Researcher: The starting design is a nanobody against SdhE, an FAD assembly factor from Pseudomonas syringae pv. syringae.

The target is: MVEDVELNRLYWHSRRGMLELDVLLVPFVREVYPHLNDVDRDLYRRLLTCEDQDMFGWFMQRAESEDAELQRMVRMILDRVQPQ

The binder is: EVQLVESGGGVVQPGGSLRLSCAASGFTSDANVMYWYRQAAGIERELIASILLGGITVYVDSVKGRFTISRDNSENTMYLQMNSLRAEDTGLYYCAKKVFILDPRGRAESPIDYWGQGTLVTVSS

Co-folded model of the target and the binder:
Amino acid sequence: MVEDVELNRLYWHSRRGMLELDVLLVPFVREVYPHLNDVDRDLYRRLLTCEDQDMFGWFMQRAESEDAELQRMVRMILDRVQPQ
Amino acid sequence: EVQLVESGGGVVQPGGSLRLSCAASGFTSDANVMYWYRQAAGIERELIASILLGGITVYVDSVKGRFTISRDNSENTMYLQMNSLRAEDTGLYYCAKKVFILDPRGRAESPIDYWGQGTLVTVSS
């Protein structure tokens, strides 16, 4: 089990106060993020710097990020909760 | 008239199953998400399951693997299949719907929330 101050801060930033994002991001940071490689950890942290409304559109599949790496992370998060 | 009507609640023994329904009528938007909440006596309502745009389903840990949310698009009805019920699942179960107006970039305005009246589930021996 990984316990550190940085993971707690990241959990806090993953909780956006927008229910549609929280139900996706909070379980991901708790259950998947600790097992990601460094590249994907950095990518998740970068995703969290995006605006809630942009992420809403991406996760609700009404828009895609123009940044291919951000879109890859969005896809990774959605793949946990969607059948292929 | 906009309505959400839950049904399917009842009394069941531990280990049993129930299927809840939420019939939605009077809605004119397809940009919506639906939820199941439950409320035990003296406790705040808690979200237990979500079905988001694109058919994404999400569950809280306490029900994951036991409850399944689904939607019948042709009947505008959401379901909650509850298996392996436990005493702590007892409560008033509400369906809720959020309706969004989206701009072309998929950004949402403030949603409008709608709630049903609830259906009671009692798990007791």
């Amino acid at each position: 089990m990984v316990e550190d101050v940085e993971l707690n801060r990241l959990y806090w930033h993953s909780r956006r106060g927008m229910l549609e994002l929280d139900v996706l991001l909070v379980p991901f940071v708790r259950e998947v993020y600790p097992h990601l490689n460094d590249v994907d950890r950095d990518l998740y942290r970068r995703l969290l710097t995006c605006e809630d409304q942009d992420m809403f559109g991406w996760f609700m599949q009404r828009a895609e990020s123009e940044d291919a790496e951000l879109q890859r992370m969005v896809r990774m998060i959605l793949d946990r909760v969607q059948p292929q | 008239e906009v309505q959400l009507v839950e049904s399917g609640g009842g009394v069941v023994q531990p280990g049993g199953s129930l299927r809840l329904s939420c019939a939605a009528s009077g809605f004119t938007s397809d940009a919506n998400v639906m939820y199941w909440y439950r409320q035990a006596a003296g406790i705040e309502r808690e979200l237990i399951a979500s079905i988001l745009l694109g058919g994404i389903t999400v569950y809280v840990d306490s029900v994951k693997g036991r409850f399944t949310i689904s939607r019948d698009n042709s009947e505008n009805t959401m379901y909650l299949q509850m298996n392996s019920l436990r005493a702590e699942d007892t409560g008033l179960y509400y369906c809720a719907k959020k309706v969004f107006i989206l701009d072309p970039r998929g950004r949402a305005e403030s949603p409008i929330d709608y709630w049903g009246q609830g259906t009671l589930v009692t798990v007791s021996s």

How does it sit?

Modeller: The structures, like every verdict on whether binding rises, falls or holds, are computed rather than measured. Numbering is sequential along each chain, with no antibody scheme.

The binder's Tyr35 and Lys98 meet target Glu20. In CDR2, Leu52 and Leu53 lie against target Met60. In CDR3, Phe100, Leu102 and Ala108 gather around target Phe56, while Arg107 pairs with target Glu51 and Asp54.

Researcher: Ala31 in CDR1 grazes target Arg62, and Ser110 in CDR3 has no lasting contact. Would A31S/S110G hurt the binder's grip?

Modeller: Yes, it is predicted to weaken binding. No reliable pose emerges, and this step cannot separate the two replacements. Neither is kept.

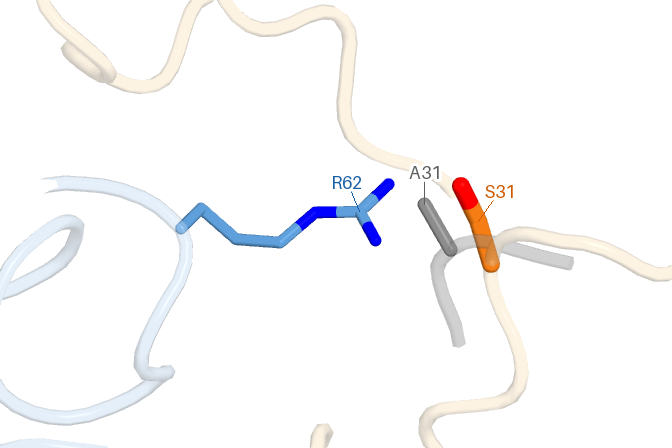
A31S near target Arg62, with the old side chain gray, the new one orange and target residues blue. Here and below, any dashes link polar atoms that lie close in one sampled model; the description keeps to bonds found in a majority of the models.

Researcher: How does S110G alone, at that contact-free serine, alter recognition of the target?

Modeller: Predicted recognition worsens, again without a dependable pose. Glycine may loosen CDR3 more than this interface can bear. The starting design stays.

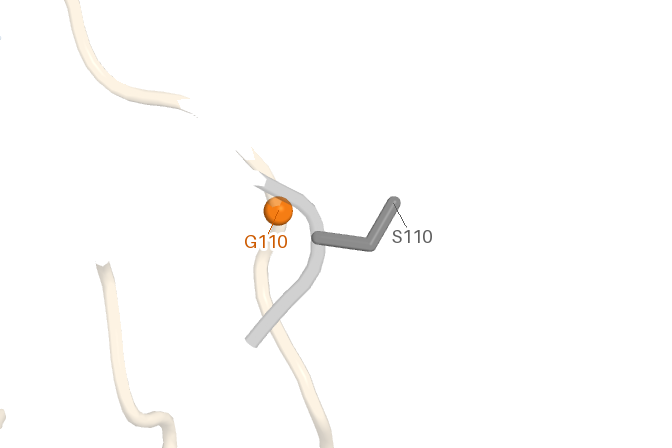
S110G, with no target residue close enough to draw.

Researcher: Binder Leu52 rests on target Leu24 and Met60. How does L52F look for binding?

Modeller: Probably poor; modelled binding seems to deteriorate, so it is set aside. The ring lies against target Glu20 and Val23 instead, and binder Leu53 loses target Met60. The extra bulk may shift CDR2.

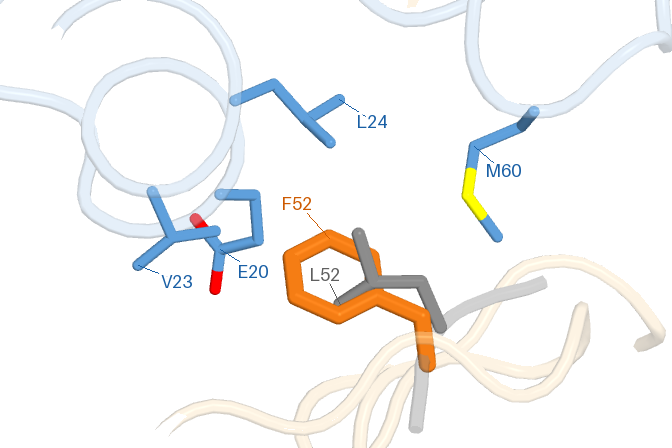
L52F with target Glu20, Val23, Leu24 and Met60.

Researcher: Take L52F with two CDR3 replacements. Leu102 touches target Phe56 and Arg62, while Ala108 touches Phe56 and hydrogen-bonds through its backbone to target Gln53. True or false: L52F/L102F/A108F makes a weaker binder.

Modeller: False, it is predicted to be slightly stronger, and becomes the best design so far. Phe102 adds target Gly57 and Met60, Phe108 lies on target Met18, Gln53 and Phe56, and Phe52 sits as in the previous step. The CDR3 rings plausibly cover this largely hydrophobic patch better, though neither can be credited alone.

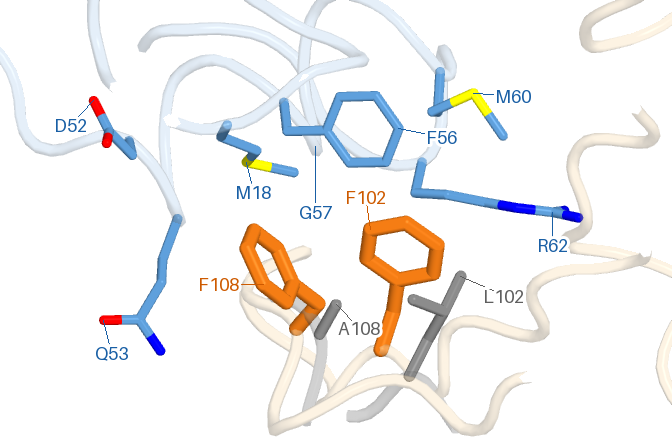
L102F and A108F with target residues including Met18, Gln53, Phe56, Met60 and Arg62.

Researcher: Asn32 in CDR1 only brushes target Met60. Can you tell me whether N32P improves or worsens binding?

Modeller: Neither; the prediction is neutral, and it is not adopted. Proline settles against Met60, but binder Tyr35 and Leu47 lose target Leu19, so gains and losses may cancel.

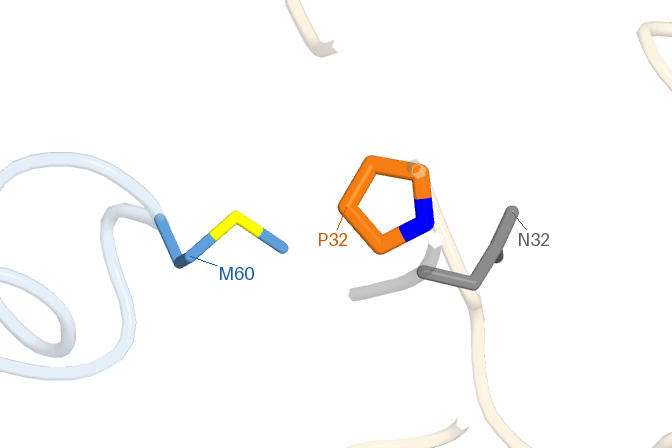
N32P by target Met60, with the old binder laid onto the new pose.

Researcher: Binder Phe102 covers target Phe56, Gly57, Met60 and Arg62. Would F102Q hurt the grip?

Modeller: Yes, computed binding weakens slightly, so phenylalanine stays. Glutamine hydrogen-bonds to Arg62 but gives up the packing, and one polar bond apparently doesn't quite repay that.

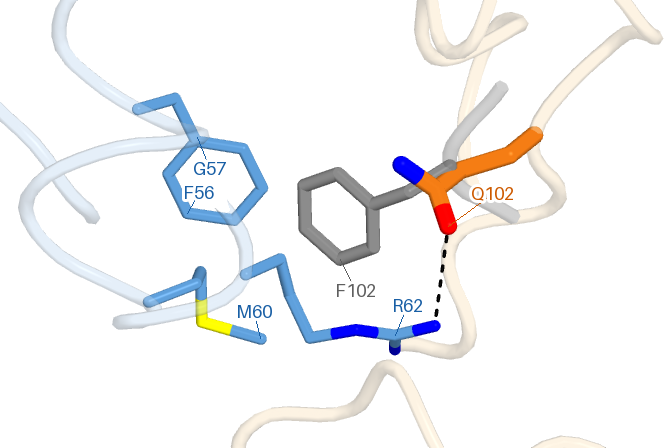
F102Q with target Phe56, Gly57, Met60 and Arg62.

Researcher: Binder Lys98 lies against target Glu20 and forms a salt bridge with it. How does K98L alter recognition?

Modeller: Recognition is expected to worsen, and lysine is retained. Leucine hardly reaches Glu20, and binder Asp30 also loses a salt bridge to target Arg62. In this design, the missing charge pairs are the likely cost.

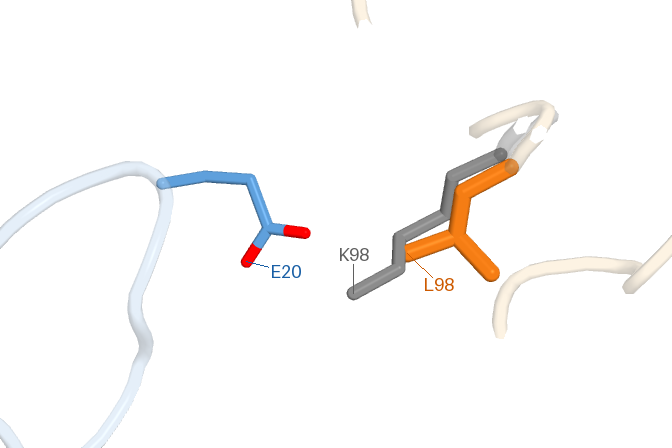
K98L beside target Glu20.

Researcher: Back to binder Phe102, on the target patch from Phe56 to Arg62. How does F102W look?

Modeller: Unremarkable, with predicted binding about unchanged, so Phe102 remains. Tryptophan touches the same four target residues, suggesting that one ring already covers the useful surface.

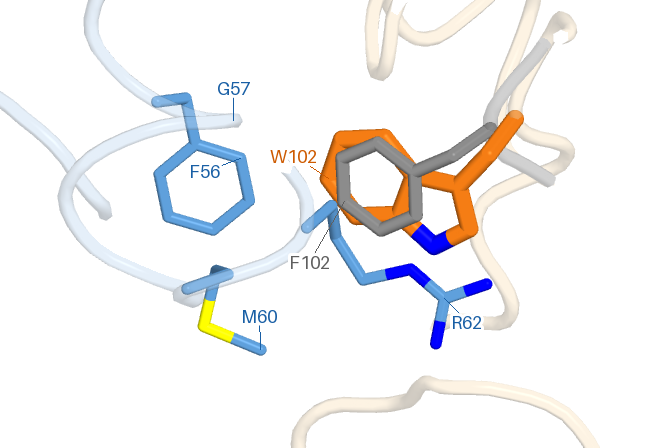
F102W with target Phe56, Gly57, Met60 and Arg62.

Researcher: In the binder, Phe52 touches target Glu20 and Val23, Lys98 pairs with Glu20, and Phe108 meets target Met18, Gln53 and Phe56. True or false: F52Y/K98A/F108V weakens binding.

Modeller: True, it is predicted to be far weaker, with no trustworthy pose, and is dropped. Removing a charge pair while altering two packing residues may be too much at once, but the blame cannot be apportioned.

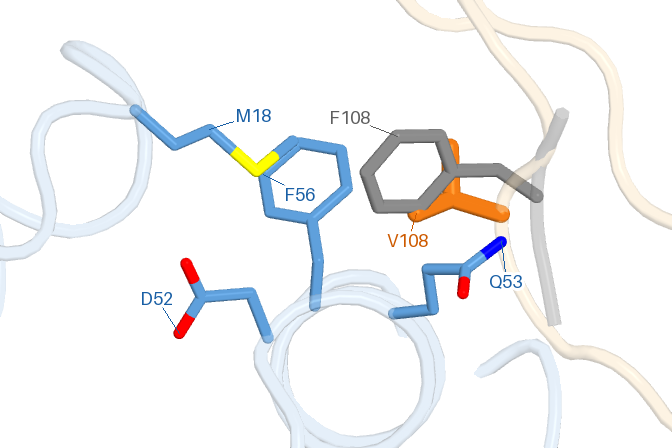
F108V with target Met18, Asp52, Gln53 and Phe56.

Researcher: In CDR1, Ser29 has no stable contact and Asn32 still skims target Met60. Does S29D/N32P improve or worsen binding?

Modeller: It improves predicted binding, giving a new best design so far. Neither new residue holds the target steadily, although binder Phe52 gains target Leu19 and binder Ile56 gains target Val23. Direct contacts don't explain the result. Proline alone was neutral, so aspartate or the combination may matter, perhaps through charge or loop shape.

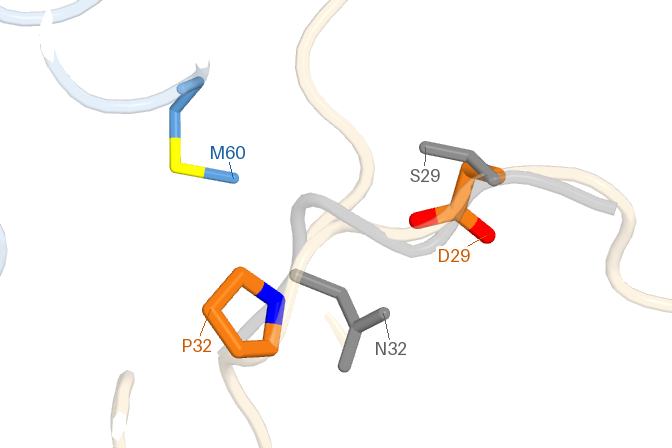
S29D/N32P with target Met60, the old binder laid onto the new pose.

Researcher: Binder Ala31 now lightly touches target Met60 and Arg62. Would A31S hurt the grip?

Modeller: No, it is expected to improve it slightly, and is carried forward. Serine only grazes Met60, while binder Leu53 picks up target Phe59. A small polar residue may suit this edge of the interface.

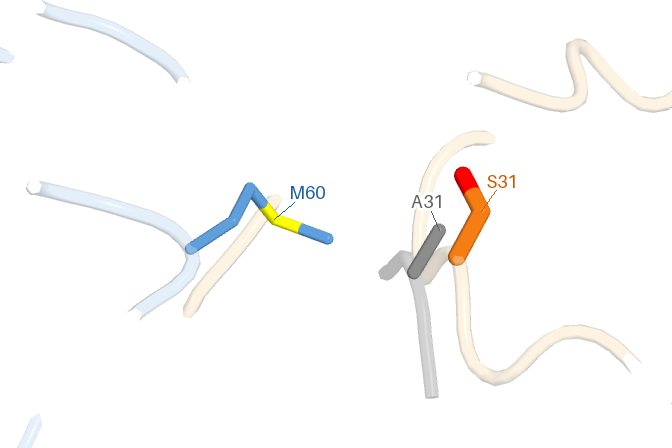
A31S beside target Met60.

Researcher: Binder Arg107 forms salt bridges to target Glu51 and Asp54 and a hydrogen bond to target Gln53. How does R107F alter recognition?

Modeller: Modelled recognition worsens sharply, leaving no credible pose, so arginine stays. A phenyl ring offers neither charge nor hydrogen-bond donors, which this acidic patch probably needs.

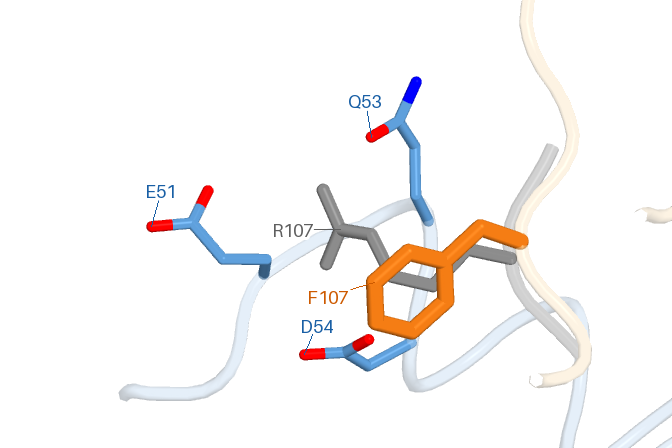
R107F with target Glu51, Gln53 and Asp54.

Researcher: Binder Lys98 still pairs with target Glu20. How does K98L look with the altered CDR1?

Modeller: Unremarkable this time; computed binding is about level, and lysine is kept. Leucine again scarcely meets Glu20, but binder Phe100 gains target Met60 and binder Phe108 gains a backbone-to-backbone hydrogen bond with target Gln53. These may compensate, so the salt bridge's value seems to depend on its surroundings.

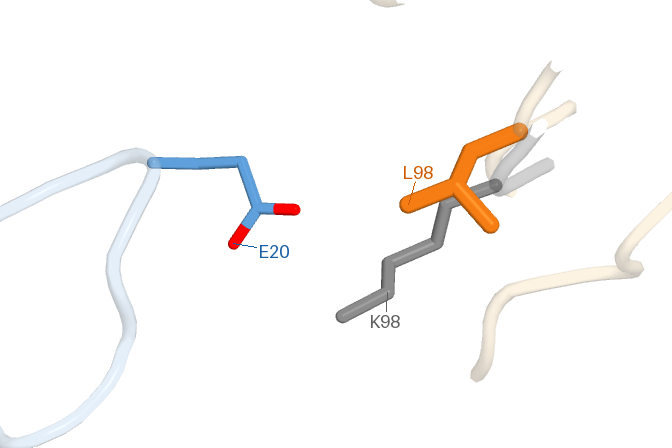
K98L next to target Glu20.

Researcher: Suppose that same lysine changes together with binder Phe102, which spans target Phe56, Gly57, Met60 and Arg62. True or false: K98L/F102L makes a weaker binder.

Modeller: True, far weaker in the prediction, with no convincing pose, and the pair is discarded. Since K98L alone was neutral here, the loss points to the ring at 102, either in itself or as support once the salt bridge is gone.

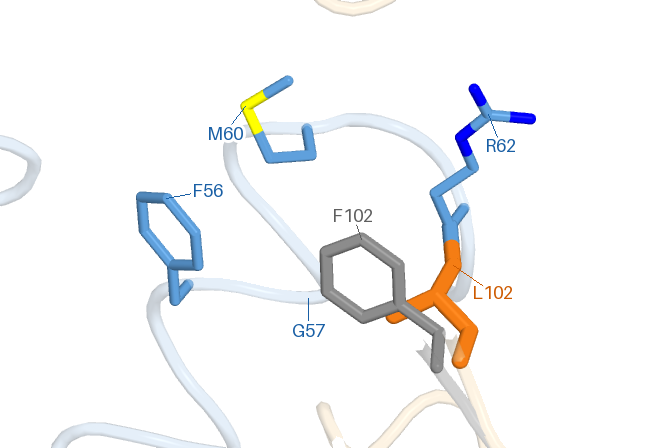
F102L with target Phe56, Gly57, Met60 and Arg62.

Researcher: Binder Phe108 lies on target Met18, Gln53 and Phe56, its backbone bonded to Gln53. Can you tell me whether F108V improves or worsens binding?

Modeller: Neither; it is modelled as neutral, and Phe108 stays. Valine loses Met18 but keeps the other two partners and adds a backbone-to-backbone bond with Gln53. Backbone placement and modest packing seem to be enough here.

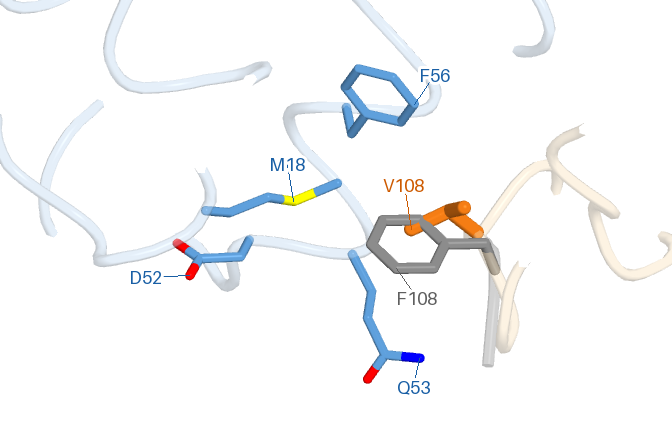
F108V among target Met18, Asp52, Gln53 and Phe56.

Researcher: In the binder, Phe52 touches target Leu19, Glu20 and Val23, Phe100 touches target Met18, Glu20 and Phe56, and Arg107 holds the acidic patch. Would F52Y/F100I/R107N hurt the grip?

Modeller: Yes, predicted binding falls steeply, no pose can be trusted, and nothing is kept. Given R107F, the lost positive charge is a suspect, but the other replacements could contribute.

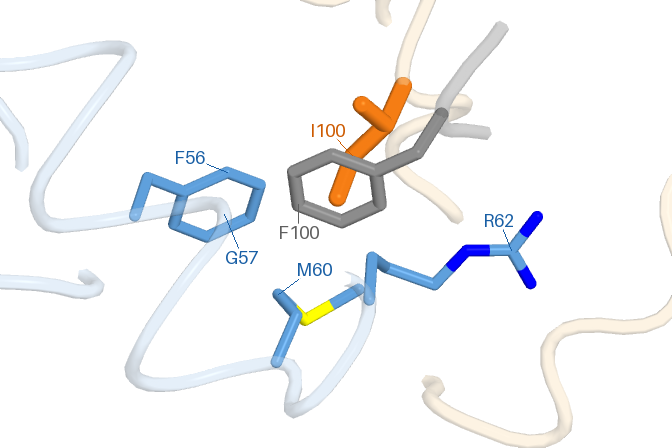
F100I with target Phe56, Gly57, Met60 and Arg62, the old binder laid onto the new pose.

Researcher: Binder Ser110 still makes no lasting contact. How does S110G alter recognition in the best design so far?

Modeller: Predicted recognition improves, and the replacement is kept. Glycine has no steady contact either, but binder Phe100 reaches target Met60 and binder Phe108 bonds backbone to backbone with target Gln53, while CDR1 and CDR2 shed some packing. Backbone freedom, unfavorable in the starting design, may help a better-anchored CDR3 settle.

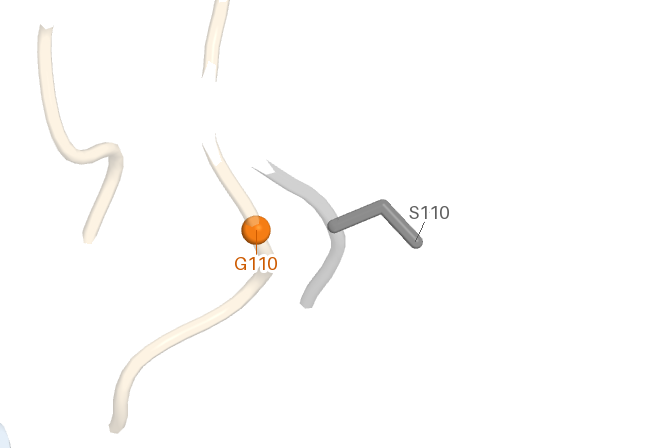
S110G, with no target residue near enough to show.

Researcher: Which design comes out best overall?

Modeller: The one carrying S29D/A31S/N32P/L52F/L102F/A108F/S110G. It is predicted to bind far better than the start, with moderate confidence in its interface.

Its sequence is: EVQLVESGGGVVQPGGSLRLSCAASGFTDDSPVMYWYRQAAGIERELIASIFLGGITVYVDSVKGRFTISRDNSENTMYLQMNSLRAEDTGLYYCAKKVFIFDPRGRFEGPIDYWGQGTLVTVSS

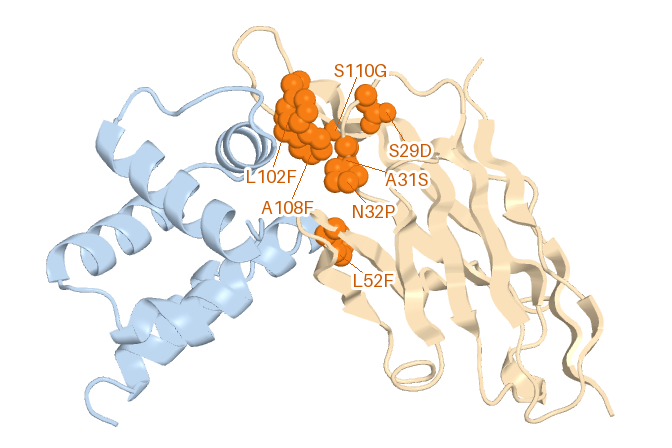
The whole final complex, with the target pale blue, the binder pale orange and side chains that differ from the start as orange spheres.

Researcher: What does this target want from a binder?

Modeller: The predictions favor hydrophobic cover over target Phe56 and Met60, supplied by binder Phe100 and an aromatic residue at 102, where phenylalanine and tryptophan do about equally well. Binder position 108 accepts phenylalanine or valine, with its backbone bonded to target Gln53. Binder Phe52 covers target Leu19 and Val23, though on its own that replacement is probably unfavorable.

They also favor partners for the target's acidic residues: binder Arg107 for Glu51 and Asp54, and binder Tyr35 and Lys98 for Glu20. Avoid removing the charge at 107, putting glutamine at 102, or giving up Lys98 together with aromatic packing. Loop replacements such as Pro32 and Gly110 are favored only in certain combinations, so judge them in the design that will carry them.